# Shaping a nanobody against an ABM domain protein

The target is an ABM domain-containing protein from an unclassified Acidobacteriota bacterium. Every structure and every effect on binding described here is computed, not measured.

Target sequence: MIVVMNRITVTEGREQEFEETFKNRDRAVDEAPGFIEMKVLRPLEGRTYVVMTRWQTRAAFQEWTESQAFISAHRKQPQGLAEMRPTLEIYEVFTQ

Starting nanobody: EVQLVESGGGLVQAGGSLRLSCAASGFTVSEYISYWYRQAPGKEREWVAAITPGGRIHYADSVKGRFTISRDNSKNTVYLQMNSLKPEDTAVYYCNVFRPPIGAPEEDYWGQGTQVTVSS

Predicted structure:
Amino acid sequence: MIVVMNRITVTEGREQEFEETFKNRDRAVDEAPGFIEMKVLRPLEGRTYVVMTRWQTRAAFQEWTESQAFISAHRKQPQGLAEMRPTLEIYEVFTQ
Amino acid sequence: EVQLVESGGGLVQAGGSLRLSCAASGFTVSEYISYWYRQAPGKEREWVAAITPGGRIHYADSVKGRFTISRDNSKNTVYLQMNSLKPEDTAVYYCNVFRPPIGAPEEDYWGQGTQVTVSS
Repeated sequence: MIVVMNRITVTEGREQEFEETFKNRDRAVDEAPGFIEMKVLRPLEGRTYVVMTRWQTRAAFQEWTESQAFISAHRKQPQGLAEMRPTLEIYEVFTQ
Repeated sequence: EVQLVESGGGLVQAGGSLRLSCAASGFTVSEYISYWYRQAPGKEREWVAAITPGGRIHYADSVKGRFTISRDNSKNTVYLQMNSLKPEDTAVYYCNVFRPPIGAPEEDYWGQGTQVTVSS
């Protein structure tokens, strides 16, 4: 079981626009084989959000990023919402 | 400097073929999903084809069987082979990239586009 954390520092003044993107998001990932859950975390301080997904296997996550559903969900991304290149971190769950 | 440059457009008669190129500089194109889009006058830009870092290929239904996307990593270039062209394929063709599973600043770069005109 793996957790993928995408850390996105949102451009100052565009936080609400960023949050609306996820409130209205395409839920295609919910149907991906091996997907378990997605949580989008609002920072209590600063502007760095975390998009967390949990997957049965690393292979399931990689297959999602190669899929038609992923490509369709990411064809029309808003510009300028991220202040810098997001940081991707991948973890294995070692306890329950 | 980050750049995407489309080339290979032109005037061709219906049933003809063209090969478009998207040359990338300033980043490694094989790390990104590469997209082809097109925009006809007075219409919204529409997606045409994509190739993933893993080499998986996807097409819009309107071009499936006629268009072929490919990538040459040694030249950092993505291609669109367009066969059996129809007048409705007339548009400006653009390439763009997305770094899965998250975005990257390079995604703000579009090429200038290349005009494809298909006469009947």

Numbering is sequential along each chain, without antibody conventions.

The nanobody sits against a helical stretch of the target and a neighboring strand. Its Ile33, Tyr35, Ala50 and Thr52 gather around target Ile71, while framework Trp47 rests on target Arg75. In CDR2, Thr52, Gly54 and His58 hydrogen-bond to target Glu66, and Arg56 forms a salt bridge with target Glu63. CDR3 covers target Phe70 and Leu88, and its Glu106 pairs with target Arg85.

Each trial mutates the template, the best design so far, and is judged against it.

## Trial 1: Y35R and T52Y

This pair is predicted to be very harmful, and no reliable pose emerges. In the template, Tyr35 lies against target Ile71 and Arg75, and Thr52 hydrogen-bonds to target Glu66. An arginine may be repelled by target Arg75, and a tyrosine may crowd the space that threonine fills.

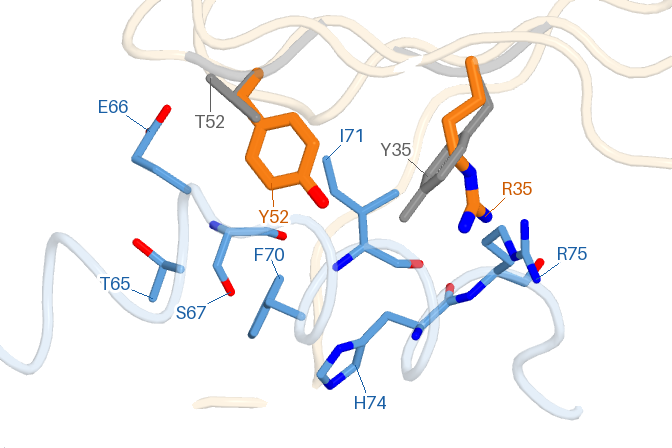
T52Y and Y35R laid onto the template's pose near target Glu66, Ile71 and Arg75, with old side chains gray, new ones orange and target residues blue. Dashes in these pictures mark polar contacts in a single prediction; the text goes by what most predictions agree on, which may be fewer bonds.

## Trial 2: Y35E and A50I

The prediction is again strongly harmful, with no dependable placement of the binder. Both original residues touch target Ile71. Glutamate could in principle pair with target Arg75, but it puts a charge beside a hydrophobic side chain, and isoleucine may need more room than alanine leaves.

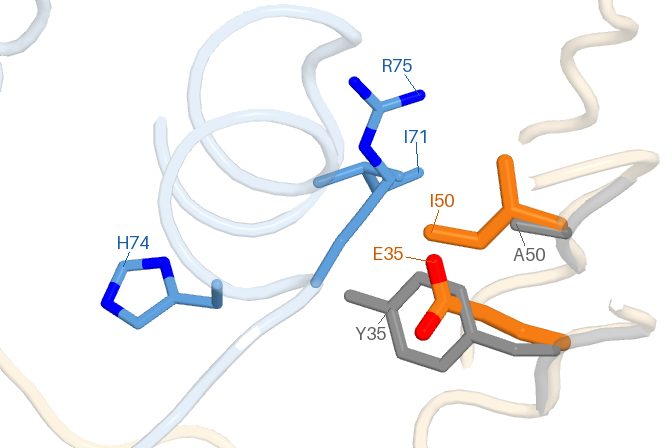
Y35E and A50I laid onto the template's pose beside target Ile71, His74 and Arg75.

## Trial 3: G54V and H58Y

Together these are predicted to be helpful, and the variant becomes the template. Val54 keeps glycine's backbone hydrogen bond to target Glu66 and adds side-chain packing against it. Tyr58 covers target Ser67, Gln68 and Ile71 as histidine did, and hydrogen-bonds to the backbone of both target Glu66 and Gln68. A snugger CDR2 is a plausible explanation, though the credit cannot be divided.

The pose also shifts. Binder Tyr35 gains target His74, Ile102 reaches target Ile90, and Pro100 moves from target Phe70 to Leu88. Binder Arg99 leaves the like charge of target Arg85, while Tyr37 loses its bond to the backbone of target Arg75.

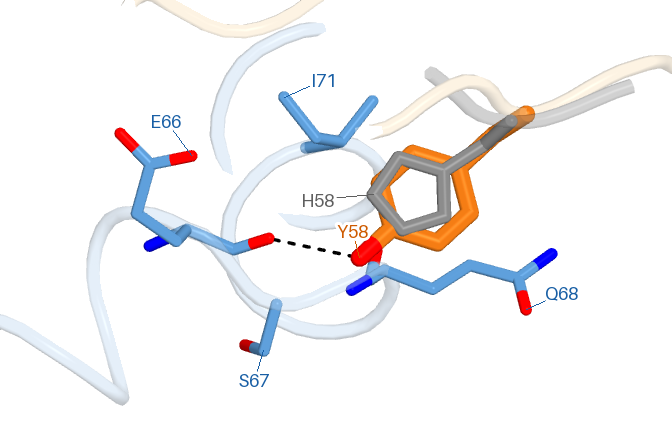
H58Y beside target Glu66, Ser67, Gln68 and Ile71.

## Trial 4: R56H and Y58H

These CDR2 mutations are predicted to do severe harm, leaving the pose uncertain. Histidine at 56 is shorter than arginine and mostly neutral, a poor partner for target Glu63. Restoring histidine at 58 also gives up the tyrosine that bonds to the target's helix backbone, so both anchors may weaken at once.

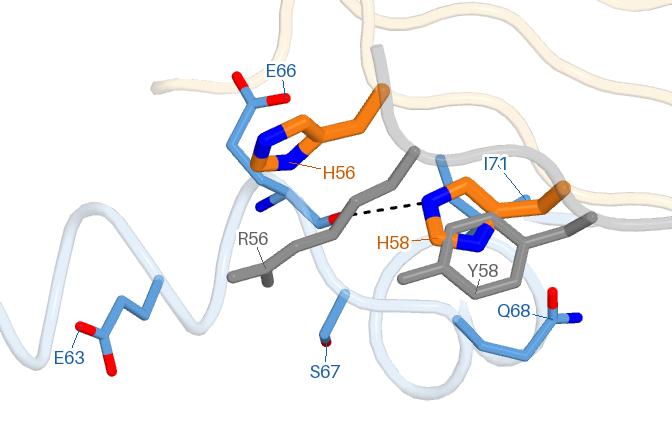
Y58H and R56H near target Glu63, Glu66, Gln68 and Ile71.

## Trial 5: R56K and Y58W

A very harmful effect is predicted, without a trustworthy pose. Lysine keeps the charge that faces target Glu63, and tryptophan keeps an aromatic ring for target Ile71. Charge and aromaticity alone thus seem insufficient; arginine's flat guanidinium group or tyrosine's hydroxyl may matter too.

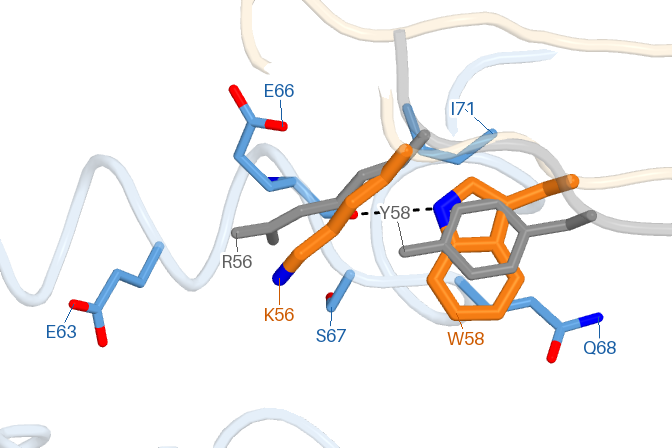
Y58W and R56K near target Glu63, Glu66, Gln68 and Ile71.

## Trial 6: V54L and G103H

This combination is predicted to be harmful. Leu54 retains valine's contacts with target Glu66 and adds target Gln62. In CDR3, however, the backbone hydrogen bond from Gly103 to target Leu88 disappears, and histidine only grazes target Phe22, Met38 and Gln77. The pose shifts, with Pro100 and Ile102 losing their grip on the target strand. Glycine's flexibility probably helps the loop lie there.

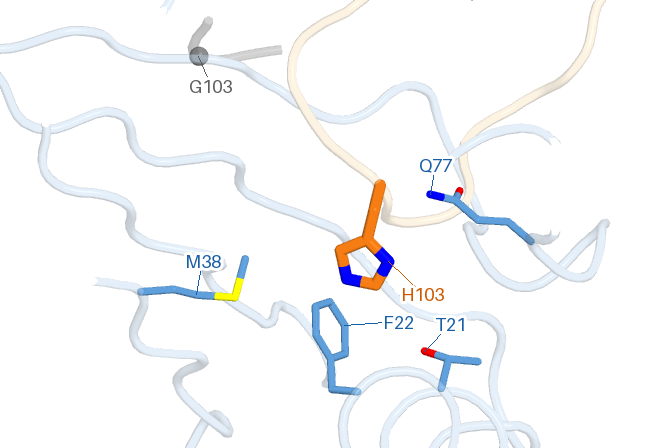
G103H near target Phe22, Met38 and Gln77, with the old binder laid onto the new pose.

## Trial 7: F98N and D108W

Here too the predicted effect is harmful. In CDR3, Phe98 packs against target Phe70 and His74, whereas asparagine hydrogen-bonds to target Gln77. Trp108 lies against target Met84 and Arg85 but gives up aspartate's salt bridge and backbone bond to that arginine. The binder shifts and Gly103 loses target Leu88, so the new contacts apparently do not repay the old.

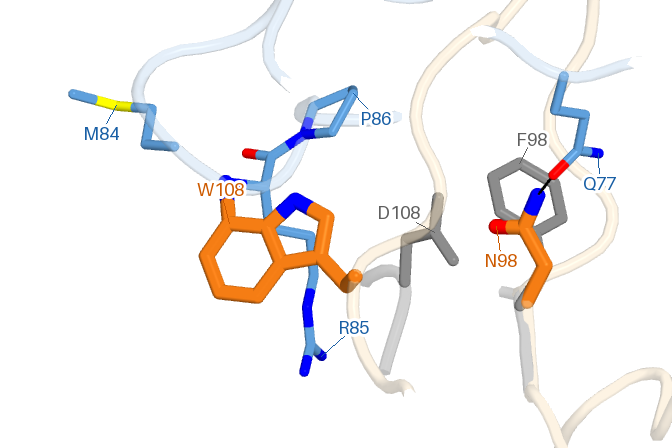
D108W and F98N near target Gln77, Met84 and Arg85, with the old binder laid onto the new pose.

## Trial 8: T52S and N96S

Modest as they look, these mutations are predicted to be very harmful. Ser52 preserves the hydrogen bond to target Glu66 but, lacking threonine's methyl group, no longer packs against it. At the base of CDR3, Asn96 just brushes target His74, and serine makes no lasting contact. The pose shifts, loosening CDR3 from target Leu88 and Ile90. The small local losses do not readily explain so large a penalty.

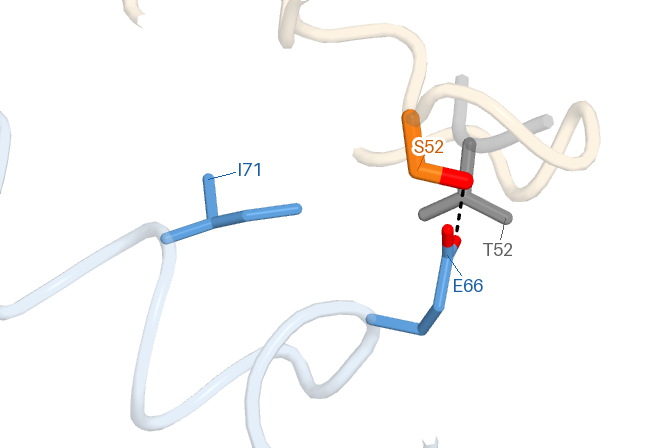
T52S beside target Glu66 and Ile71.

## Trial 9: Y58W and P101G

The pair is predicted to be harmful. Trp58 still covers target Gln68 and Ile71 but loses tyrosine's hydrogen bonds to the helix backbone, suggesting that the hydroxyl is useful. Residue 101 hardly meets target Leu88 as either proline or glycine. Glycine may nevertheless slacken CDR3, since Pro100 leaves target Leu88 and Asp108 loses its salt bridge.

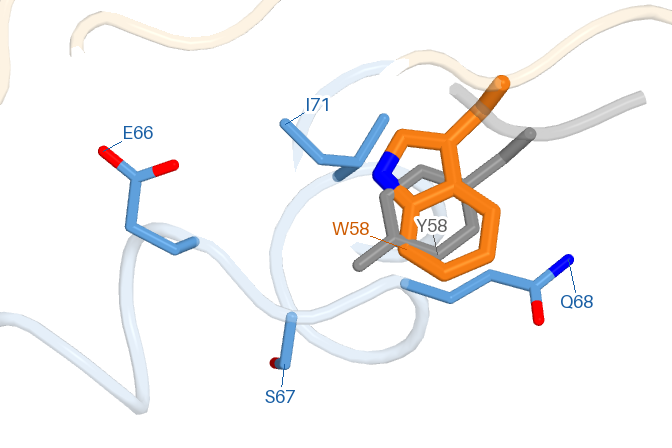
Y58W against target Glu66, Ser67, Gln68 and Ile71.

## Trial 10: T52D and N96Y

Substantial harm is predicted, and the binder finds no convincing pose. Aspartate replaces the hydroxyl that bonds to target Glu66 with a like charge, which would be expected to repel it. Tyrosine adds considerable bulk where Asn96 skims target His74. Either could be responsible.

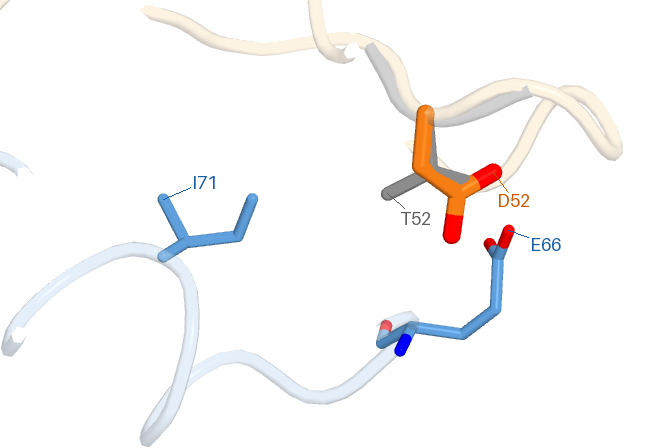
T52D laid onto the template's pose beside target Glu66 and Ile71.

## Trial 11: R56N and F98N

These two asparagines are predicted to be very harmful. Asn56 bonds to the backbone of target Glu66 but cannot reproduce the salt bridge to target Glu63. Asn98 has no stable partner, abandoning target Phe70 and His74. In the shifted pose, Pro100 and Ile102 also leave target Leu88. Small polar groups seem poor substitutes for a long cation and an aromatic ring.

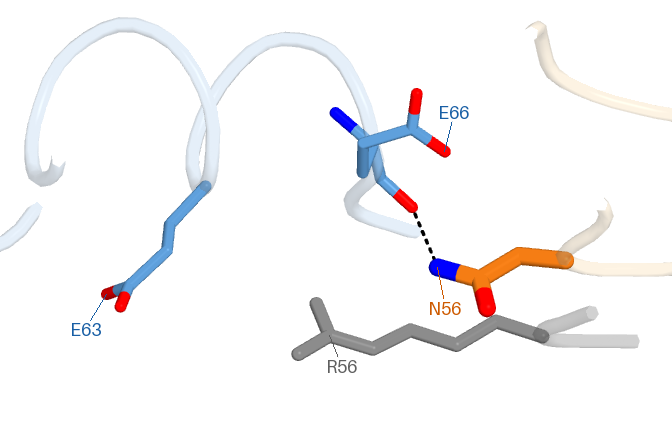
R56N near target Glu63 and Glu66.

## Trial 12: Y58R and P100Q

The outcome is predicted to be strongly harmful, with no well-defined complex. Arginine removes the ring lying across target Ser67, Gln68 and Ile71, while glutamine puts a polar amide where Pro100 meets target Leu88. Both plausibly spoil the match to hydrophobic surface.

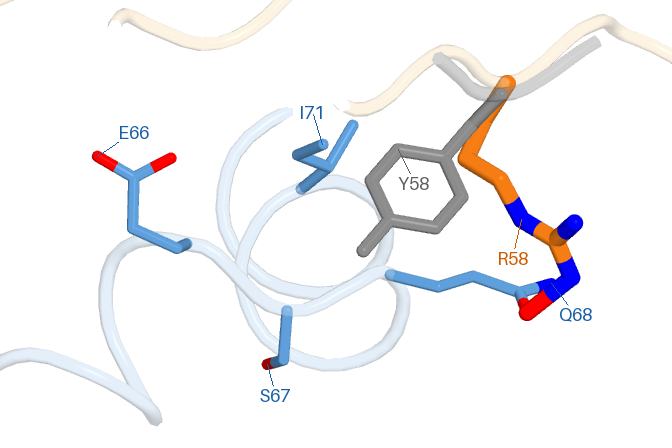
Y58R near target Glu66, Ser67, Gln68 and Ile71.

## Trial 13: Y35F and I102F

Introducing these phenylalanines is predicted to be harmful. Phe35 keeps tyrosine's packing on target Ile71 and His74. Phe102, by contrast, leaves isoleucine's site on target Leu88 and Ile90 for target Val51. The pose shifts and Gly103 loses its backbone bond. That points toward a poor fit at 102, although neither mutation is tested alone.

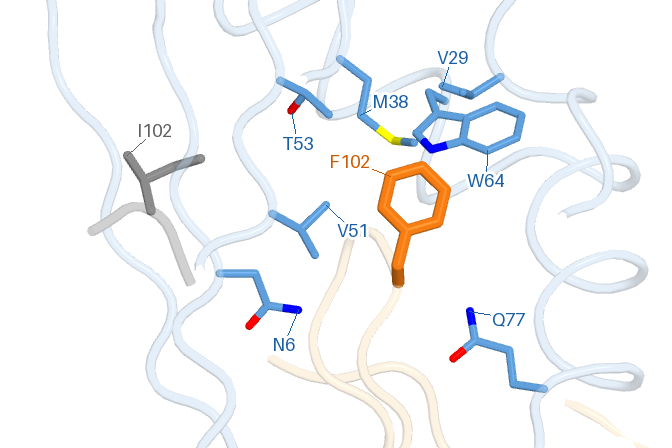
I102F near target Asn6, Met38 and Val51, with the old binder laid onto the new pose.

## Trial 14: Y58Q and P105T

This variant is predicted to be very harmful and yields no credible pose. Glutamine can hydrogen-bond but lacks tyrosine's broad face for the target helix. Threonine replaces a CDR3 proline that rests on target Arg85 and may also stiffen the loop.

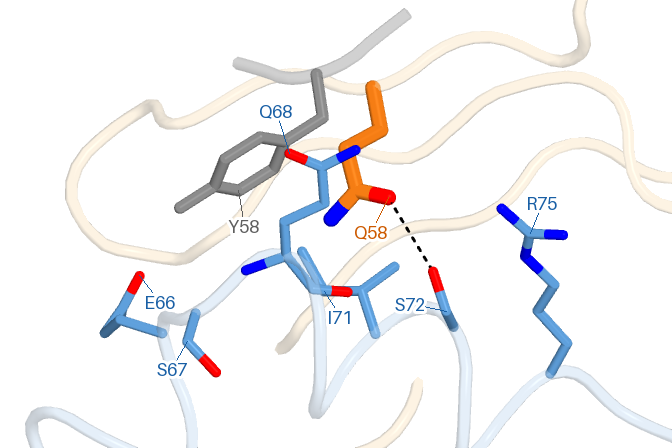
Y58Q near target Glu66, Gln68, Ile71 and Arg75.

## Trial 15: R56H and D108W

A harmful effect is predicted. His56 bonds to the backbone of target Glu66 instead of pairing with target Glu63, and Trp108 trades target Arg85 for packing on target Gln77. Both salt bridges go, which probably contributes. The backbone bond to target Leu88 also passes from Gly103 to Pro101, suggesting that CDR3 slips.

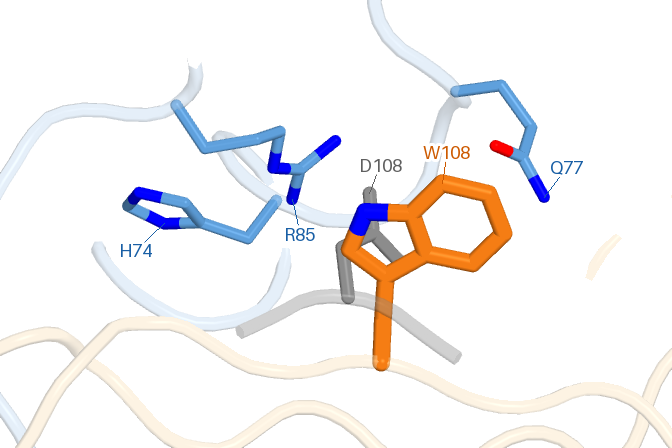
D108W near target His74, Gln77 and Arg85.

## Trial 16: P100M and E106Y

These CDR3 mutations are predicted to be helpful, and both pass into the template. Proline touches target Leu88, whereas the longer, flexible methionine spans target Leu88 and Phe70. Tyr106 keeps glutamate's packing and backbone bond with target Pro86, gives up contact with target Arg85, and adds a hydrogen bond to target Asn6. Binder Ile102 loses target Leu88. Fuller hydrophobic coverage, the new bond, or both may explain the gain.

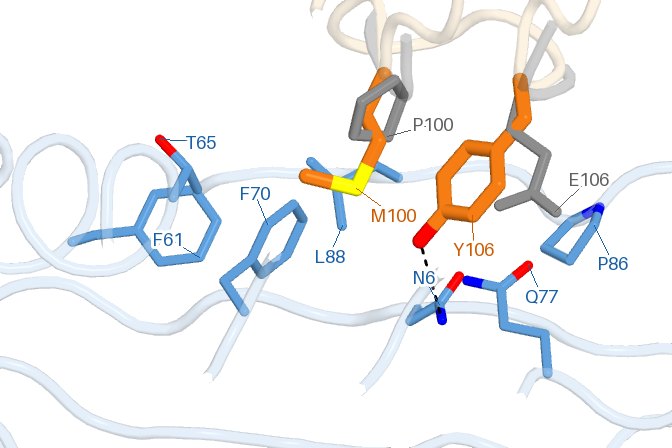
E106Y and P100M among target Asn6, Phe70, Pro86 and Leu88.

## Trial 17: F98Y and M100F

The combination is predicted to be harmful. Phe100 adds target Phe61 and Thr65 to methionine's contacts, but Tyr98 holds only target His74, losing target Phe70. The two rings may compete for space, or the added hydroxyl may suit this patch poorly; the contacts do not settle it.

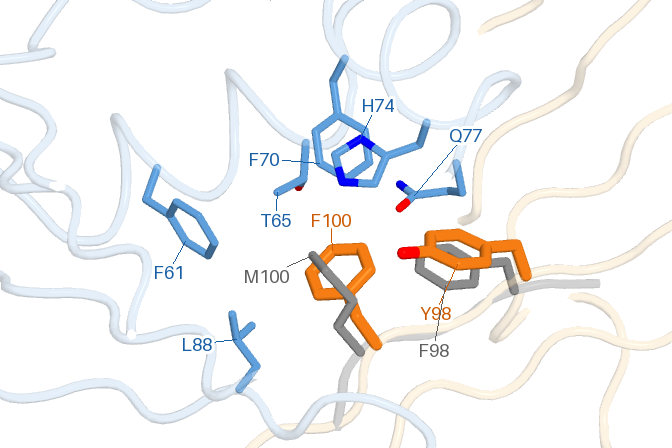
M100F and F98Y among target Phe61, Phe70, His74 and Leu88.

## The best design

The best design comes from trial 16 and carries G54V, H58Y, P100M and E106Y. It is predicted to be far better than the start, with moderate confidence in the modelled interface.

Final nanobody: EVQLVESGGGLVQAGGSLRLSCAASGFTVSEYISYWYRQAPGKEREWVAAITPVGRIYYADSVKGRFTISRDNSKNTVYLQMNSLKPEDTAVYYCNVFRMPIGAPYEDYWGQGTQVTVSS

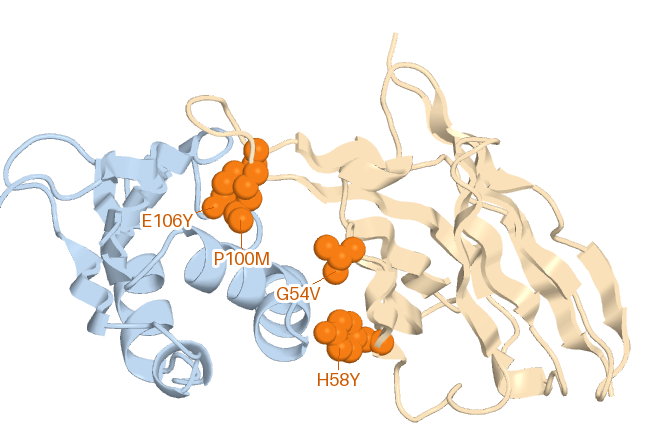
The whole final complex, with the target pale blue, the binder pale orange and side chains that differ from the start as orange spheres.

## What this target wants

Along the target's helical stretch, the predictions favor a closely fitted CDR2: Thr52 and Val54 against target Glu66, Arg56 paired with target Glu63, and Tyr58 supplying both a ring and hydrogen bonds to the backbone. Target Phe70, Ile71 and His74 suit hydrophobic and aromatic cover from binder Ile33, Tyr35 and Phe98.

Toward the strand, they favor a flexible hydrophobic Met100 bridging target Phe70 and Leu88, an aliphatic Ile102 on target Ile90, and Gly103 for backbone pairing. Tyr106 reaches target Asn6, and Asp108 holds target Arg85.

Because mutations come in pairs, individual preferences remain inferences. The predictions argue against charge at binder position 35, any tested replacement of Thr52, Arg56, Tyr58 or Phe98, and bulky rings at 102, 103 or 108. They favor added packing that leaves the existing anchors in place.